Side-chain replacements in a nanobody against RelE

Target, the bacterial addiction module toxin RelE: MKLEFSKNALKNLQKIPFSEHVKIQKKLDDLMTDPFLGKKLQGEFENLRSLKAWPYRILYTIEDNIILIYKISHRQGVYKS

Starting nanobody (VHH), numbered sequentially along the chain: DVQLVESGGGSVQAGGSLRLSCAASGKLGDNTAYGWFRQAPGKEREGVAAGAVAFDRTYYADSVKGRFTVSLDNAENTVYLQMNSLKPEDTALYYCAAGPLRSLYFLEPENYDYWGQGTQVTVSS

Backbone model:
């Protein structure tokens, strides 16, 4: 299982303080162990999963042994494209 | 694939400075991590300084904080390591590394796919 960041997720990470990156990385380690850990989303986002890394949420998908991190943002803004 | 070639190593007295260069065979993409690693005889390879193309922030081993600075000039496809206040314990073979950004553990050598041959830095007391 490999992990990749989308361009959107990289932009999110650049704006997130470095002290919060440790929390985010711990959750990414959890995904490498159990890729289905995040909650499935419904509707337009039904191919995405959401994992909490308070106060942030990580949106991701799983395809062909790749965990693609789509977005990482404050919980209130995570569903905007 | 990316080829990496280090230069700028040499011998210097303790307290001196050196600047290492790492020429990449092409432009490093936005999803790329880069860094410097070193290996002294009888020791494991350790991370020294690292960053990512997409980030303004750089990361350092505790032993070099405040003395070393890593930077990327992507217009020149070159990664630099400025080493100041050098100590004998900085003596090592220094490697440049790069790879796809897969984790936020920037100083872990296993996260890098491409490596240079290394350049020797020797610091005499």

All structures and binding effects here, however plausible, are computed predictions and have not been measured.

1. The binder's Asn31 (CDR1) grazes target Leu10, and its Ser103 (CDR3) grazes target Phe5 and Gln25. What do Asn31→Arg and Ser103→Asp mean for binding? Prediction: reduced binding. The variant cannot be placed reliably on RelE. Both replacements put charge near hydrophobic side chains, which may be costly, but neither is tested alone. The starting design remains the incumbent, the best so far.

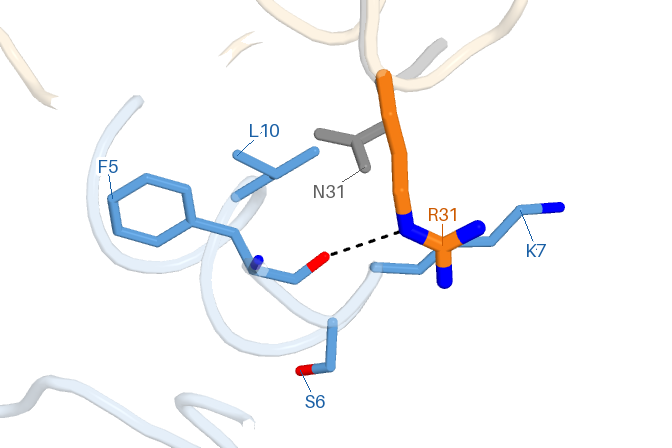
Asn31→Arg near target Phe5, Ser6, Lys7 and Leu10, with the old side chain gray, the new one orange and target residues blue. Throughout, dashed lines are the polar contacts of just the one model drawn; the description keeps to bonds found in a majority of the models.

2. In CDR3, Arg102 brushes target Leu3 and Phe5, while Tyr105 lies against target Gln25 and Asp29, hydrogen-bonding to the latter. How would Arg102→Lys with Tyr105→Gln change the interaction? Prediction: they would weaken it. No dependable binding arrangement emerges. Lysine keeps the charge, so losing tyrosine's ring and reach is a plausible cause, though unproven. The incumbent stays.

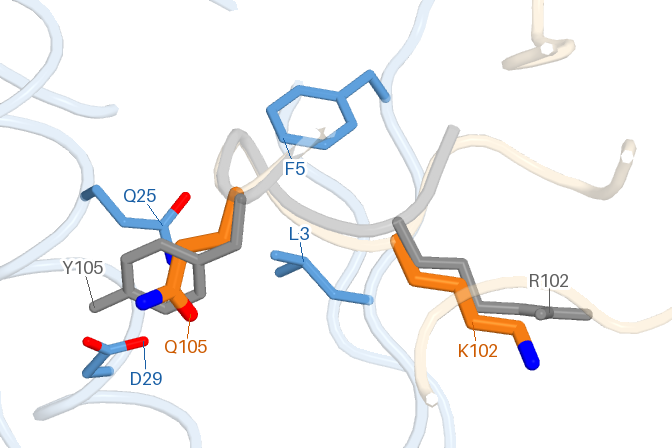
Tyr105→Gln and Arg102→Lys with target Leu3, Phe5, Gln25 and Asp29.

3. Pro100 in CDR3 makes no lasting contact with RelE. Does the Pro100→Arg variant hold onto the target as well as the incumbent? Prediction: yes, and even better. Arg100 forms a salt bridge with target Glu4. The long, positive side chain probably helps by reaching an acidic partner that proline could not use. This variant becomes the incumbent.

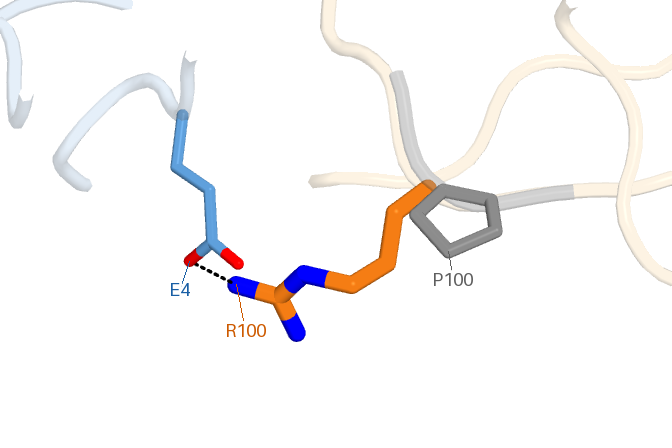
Pro100→Arg with target Glu4.

4. Glu110, further along CDR3, has no steady contact with the target. Does binding survive Glu110→Asp intact? Prediction: yes, essentially unchanged. Asp110 also stays clear of RelE, and shortening a side chain there while keeping its charge seems to matter little. The incumbent keeps Glu110.

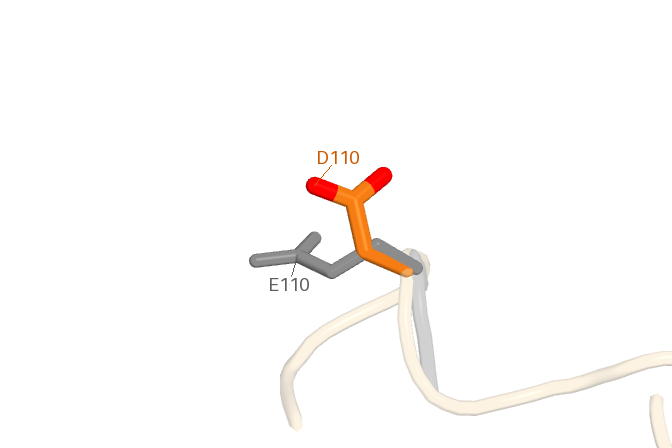
Glu110→Asp, with no target residue close enough to be drawn.

5. The binder's Arg102 only skims target Leu3 and Phe5. Does binding drop with Arg102→Asp? Prediction: yes, it drops sharply. The variant finds no convincing position on RelE. Such light contacts do not explain so large a loss; aspartate might disturb the loop or sit poorly near target Glu4. Arg102 is retained.

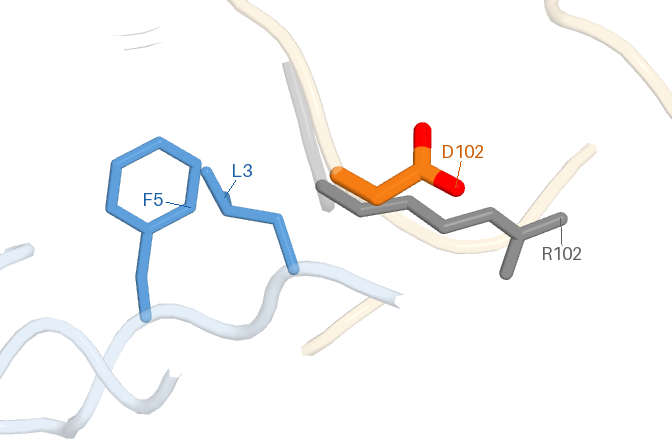
Arg102→Asp with target Leu3 and Phe5.

6. In CDR2, Phe55 rests on target Leu13 and Gln14, and Arg57 on Phe18. In CDR3, Arg102 skims Leu3 and Phe5, while Leu104 nestles among target Phe5, Leu13, His21 and Gln25, with a backbone hydrogen bond to Gln25. Does binding rise after Phe55→Ser, Arg57→Asn, Arg102→Ser and Leu104→Gln? Prediction: no, it falls steeply. No reliable complex is modelled. Removing hydrophobic bulk from both loops is a likely reason, though the blame cannot be divided. The incumbent stays.

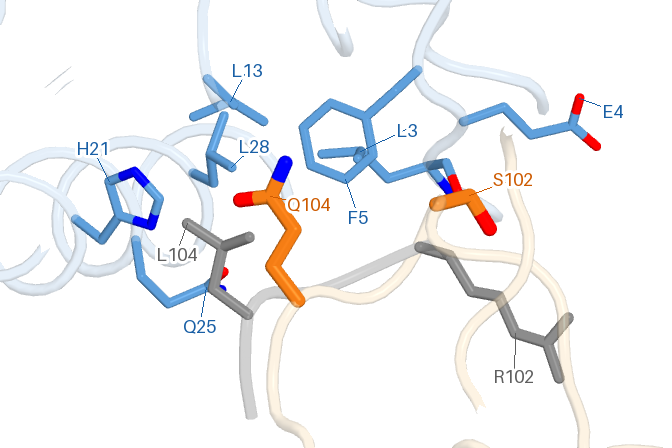
Leu104→Gln and Arg102→Ser, laid onto the incumbent's pose, near target Leu3, Phe5, Leu13, His21 and Gln25.

7. Phe106 in CDR3 has no persistent contact with RelE. What is the consequence of Phe106→Tyr? Prediction: enhanced binding. Tyr106 leans against target His21 and hydrogen-bonds to it, so the added hydroxyl probably gives the ring a polar anchor. Elsewhere, the binder's Leu104 gains contact with target Ile24, while Tyr105 loses its packing against Asp29. This variant is the new incumbent.

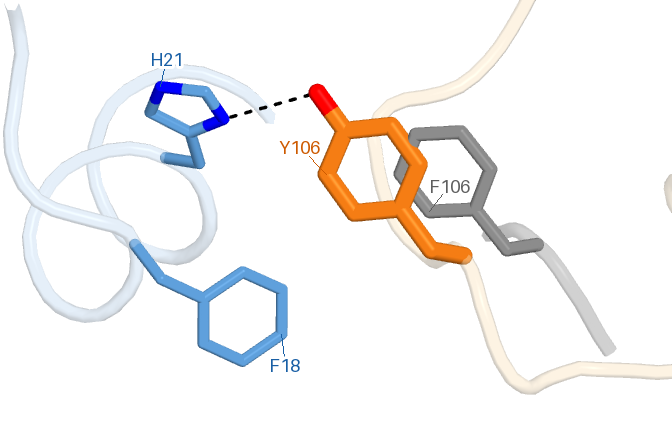
Phe106→Tyr with target Phe18 and His21.

8. The binder's Leu104 now sits among target Phe5, Leu13, His21, Ile24 and Gln25. How would Leu104→Ile change the interaction? Prediction: it would weaken it greatly. The variant has no well-defined place on the target. Isoleucine matches leucine in size and is similarly hydrophobic, but branches closer to the backbone, which suggests that this pocket selects for shape. Leu104 stays.

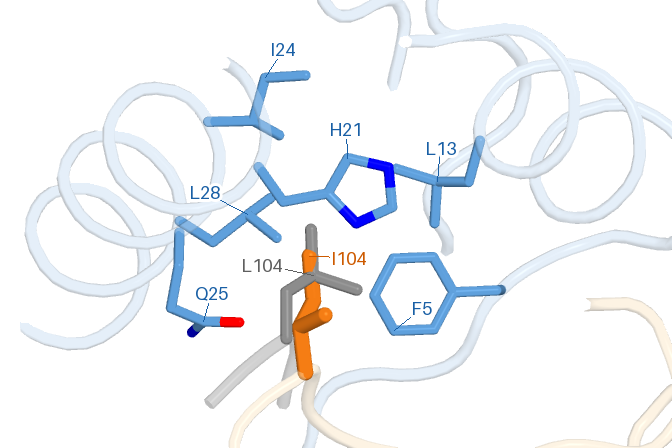
Leu104→Ile with target Phe5, Leu13, His21, Ile24, Gln25 and Leu28.

9. Asp30 in CDR1 brushes target Leu10, and Tyr106 in CDR3 contacts and hydrogen-bonds to target His21. With Asp30→Glu and Tyr106→Lys, does the binder hold on as well as before? Prediction: no, far less well. Its placement becomes uncertain. Exchanging the ring and hydroxyl beside His21 for a flexible, charged chain seems the likelier cause, although Glu30 may contribute. Neither replacement is kept.

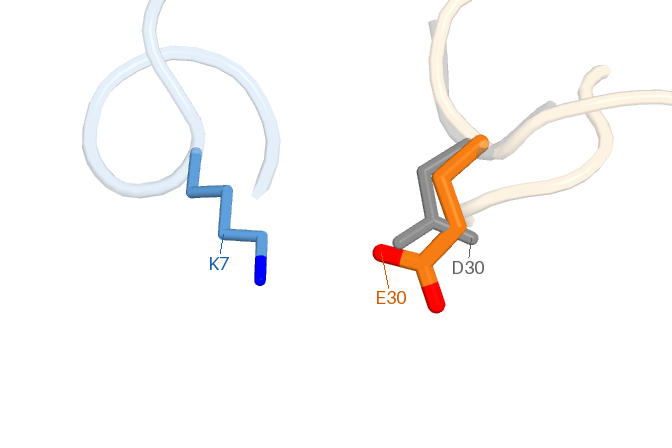
Asp30→Glu, laid onto the incumbent's pose, with target Lys7.

10. The binder's Asp30 and Asn31 lightly touch target Leu10, Asp56 in CDR2 hydrogen-bonds to target Gln14, and Leu104 fills the pocket by Phe5 and Leu13. Does binding survive Asp30→Leu, Asn31→Thr, Asp56→Val and Leu104→Phe intact? Prediction: no, it weakens severely. No trustworthy complex results. Valine's side chain cannot hydrogen-bond and phenylalanine may overfill the pocket, but the effects cannot be separated. The incumbent stays.

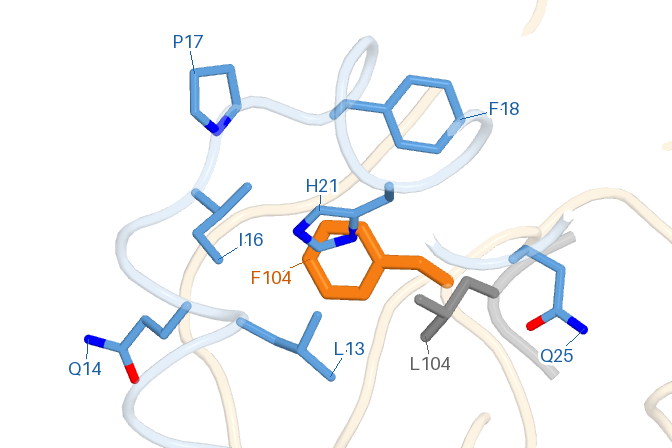
Leu104→Phe, laid onto the incumbent's pose, near target Leu13, Gln14, Phe18, His21 and Gln25.

11. In the incumbent, Arg57 hydrogen-bonds to the backbone of target Ile16, Leu101 in CDR3 rests on target Phe5, Ser103 grazes Phe5 and Gln25, and Leu104 occupies the pocket. Does binding drop with Arg57→Gly, Leu101→Thr, Ser103→Leu and Leu104→Ile? Prediction: yes, it drops. The binder shifts: Leu103 takes over the pocket and the backbone bond to Gln25, while Ile104 moves to target Val22 and Gln25. Thr101 still meets Phe5, and Gly57 has no steady partner. The binder's Asn31 and Ala54 gain hydrogen bonds, but Asp56 and Tyr106 lose theirs. The pocket appears to prefer leucine even when a neighbouring position must supply it. The incumbent stays.

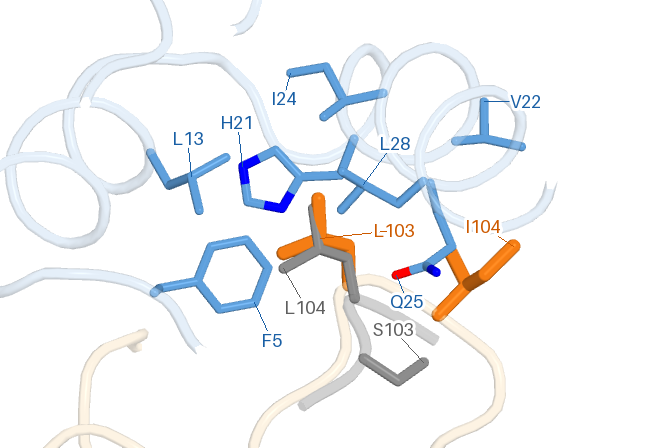
Leu104→Ile and Ser103→Leu with target Phe5, Leu13, His21, Val22, Ile24 and Gln25.

12. The binder's Asp56 hydrogen-bonds to target Gln14, and its Leu101 lies against target Phe5. Does binding rise after Asp56→Gln and Leu101→Phe? Prediction: no, it falls. Phe101 spreads across target Phe5, Leu10 and Leu13, and Tyr105 regains its packing against Asp29, but Gln56 only grazes Gln14. Glutamine may be too long for that hydrogen bond, or the larger ring may carry a cost of its own. Neither is kept.

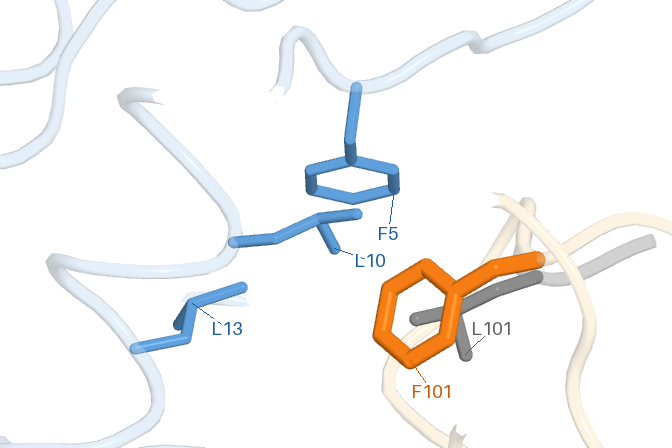
Leu101→Phe with target Phe5, Leu10 and Leu13.

13. The binder's Asp30 skims target Leu10, Tyr59 in CDR2 rests on Phe18, Arg100 pairs with Glu4, and Tyr106 bonds to His21. What follows from Asp30→Gln, Tyr59→Gly, Arg100→Tyr and Tyr106→Phe? Prediction: greatly reduced binding. The variant cannot be positioned with confidence. It gives up the charge and hydroxyl introduced in variants 3 and 7, along with a ring against Phe18, and these losses probably add up. The incumbent stays.

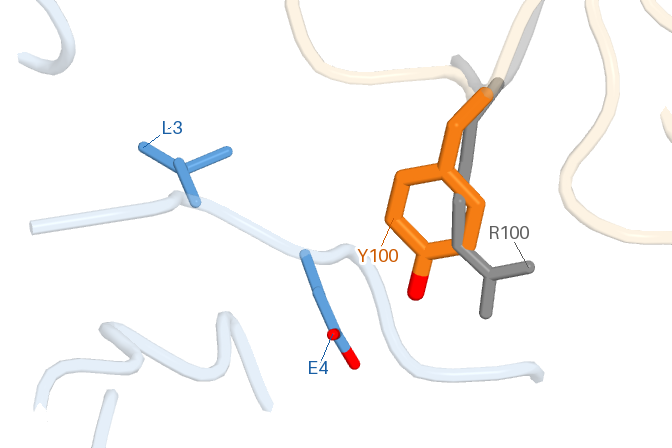
Arg100→Tyr with target Leu3 and Glu4.

14. In CDR2, Phe55 now contacts target Leu13, Gln14 and His21, and Arg57 bonds to the backbone of target Ile16. How would Phe55→Ile with Arg57→Asp change the interaction? Prediction: they would strengthen it. Ile55 keeps contact with Leu13 and His21, and Asp57 settles against Phe18. The binder's Asp56 adds a backbone hydrogen bond to Gln14, and Tyr105 again lies against Asp29. Smaller side chains may let CDR2 seat more closely, though neither replacement can be credited alone. Both enter the incumbent.

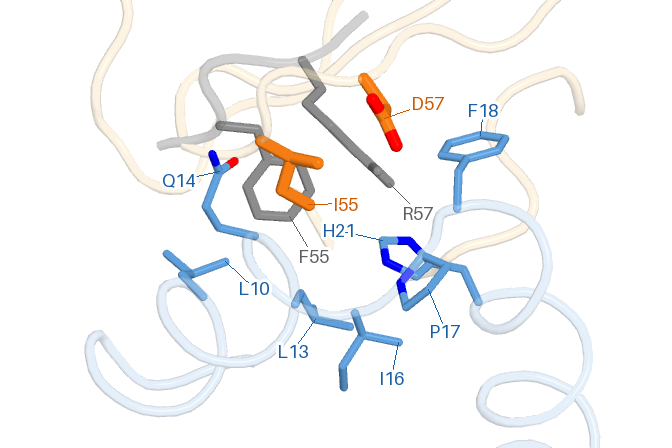
Phe55→Ile and Arg57→Asp near target Leu13, Gln14, Ile16, Phe18 and His21.

15. The binder's Leu101 touches target Phe5, and Leu104 remains in the adjoining pocket. Does a variant with Leu101→Phe and Leu104→Ile hold on as well as before? Prediction: no, much less well. No credible binding arrangement is found. Ile104 alone had a similar predicted effect in variant 8, so it is the main suspect, and Phe101 does not compensate. Both leucines stay.

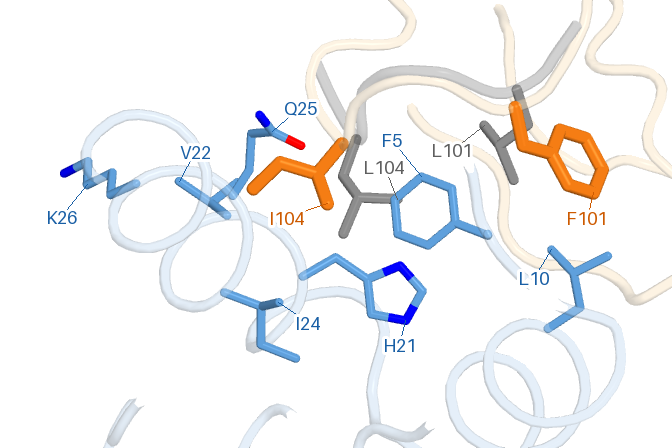
Leu104→Ile and Leu101→Phe, laid onto the incumbent's pose, near target Phe5, Leu10, His21, Ile24 and Gln25.

16. The binder's Asn31 grazes target Leu10, Asp56 contacts and hydrogen-bonds to Gln14, and Gly99 in CDR3 has no steady partner. Tyr105 lies along target Gln25 and Asp29, bonding to the latter. Does binding survive Asn31→Asp, Asp56→Thr, Gly99→Ala and Tyr105→Arg intact? Prediction: yes, and it improves. Arg105 stays against Gln25 and forms a salt bridge with Asp29. Thr56 preserves the backbone and side-chain bonds to Gln14, which Ile55 now also touches. Asp31 still only grazes Leu10, and Ala99 stays clear. The new charge pair is a plausible source of the gain, but is not tested alone. All four replacements enter the incumbent.

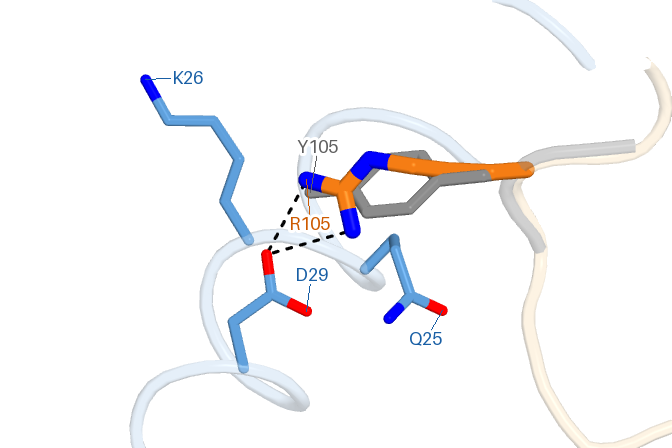
Tyr105→Arg with target Gln25, Lys26 and Asp29.

17. The binder's Leu104 is still surrounded by target Phe5, Leu13, His21, Ile24 and Gln25. Does binding drop with Leu104→Gln alone? Prediction: yes, it drops heavily. The model no longer settles on a reliable complex. A polar amide is probably a poor occupant of this largely hydrophobic pocket, which could also account for much of variant 6's predicted loss. Leu104 stays.

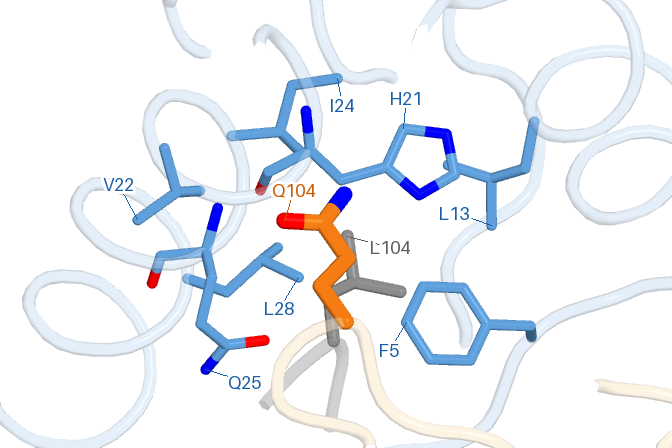
Leu104→Gln, laid onto the incumbent's pose, near target Phe5, Leu13, His21, Ile24 and Gln25.

18. Next to the binder's pocket-filling Leu104, Arg105 lies against target Gln25 and pairs with Asp29. Does binding rise after Leu104→Gln and Arg105→His? Prediction: no, it falls a long way. The binder's position is again unresolved. Histidine is shorter and mostly uncharged, so it is unlikely to keep the salt bridge, but Gln104 alone suffices for a large predicted loss. The incumbent stays.

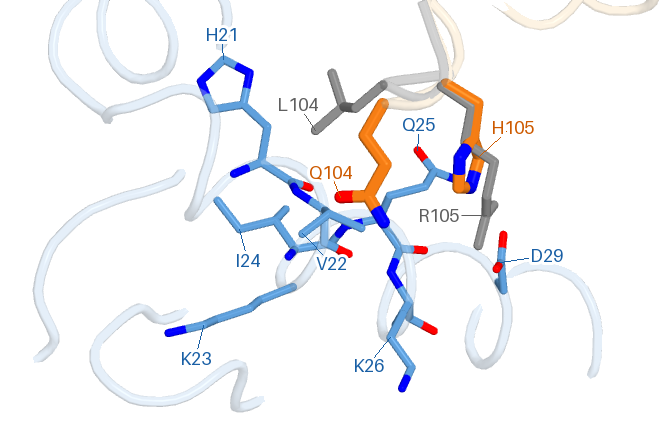
Leu104→Gln and Arg105→His, laid onto the incumbent's pose, near target His21, Ile24, Gln25 and Asp29.

The best design overall is variant 16, which has a confidently modelled interface and is predicted to bind far better than the start. It carries Asn31→Asp, Phe55→Ile, Asp56→Thr, Arg57→Asp, Gly99→Ala, Pro100→Arg, Tyr105→Arg and Phe106→Tyr.

Its sequence is: DVQLVESGGGSVQAGGSLRLSCAASGKLGDDTAYGWFRQAPGKEREGVAAGAVAITDTYYADSVKGRFTVSLDNAENTVYLQMNSLKPEDTALYYCAAARLRSLRYLEPENYDYWGQGTQVTVSS

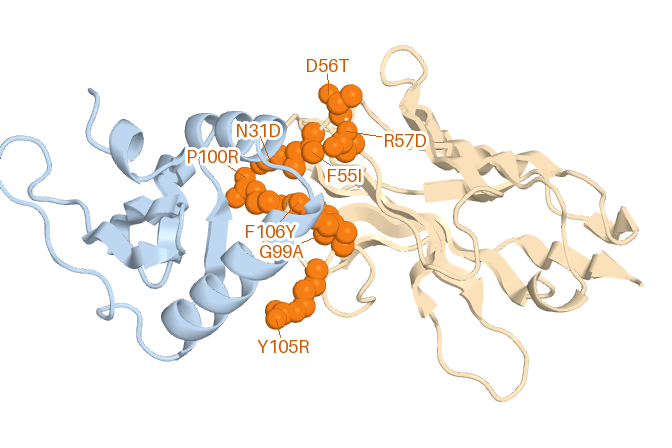
The whole final complex, with the target pale blue, the binder pale orange and side chains that differ from the start as orange spheres.

Against RelE, the predictions favor a CDR3 that sets Leu104 into the pocket formed by target Phe5, Leu13, His21, Ile24 and Gln25, with Leu101 alongside on Phe5. Around that core they favor matched polar partners: Arg100 for target Glu4, Tyr106 for His21 and, with less direct evidence, Arg105 for Asp29.

In CDR2, the favored design has a compact hydrophobic Ile55 against target Leu13, Gln14 and Phe18, Ala54 against Leu10, and Asp57 and Tyr59 against Phe18. Position 56 appears to need a short hydrogen-bonding side chain, aspartate or threonine, for Gln14.

The predictions argue most clearly against isoleucine or glutamine at binder position 104 and aspartate at 102. Phenylalanine at 101 or 104, and the removal of Tyr59 or Tyr106 from the incumbent, also accompany predicted losses, but only in combination with other replacements.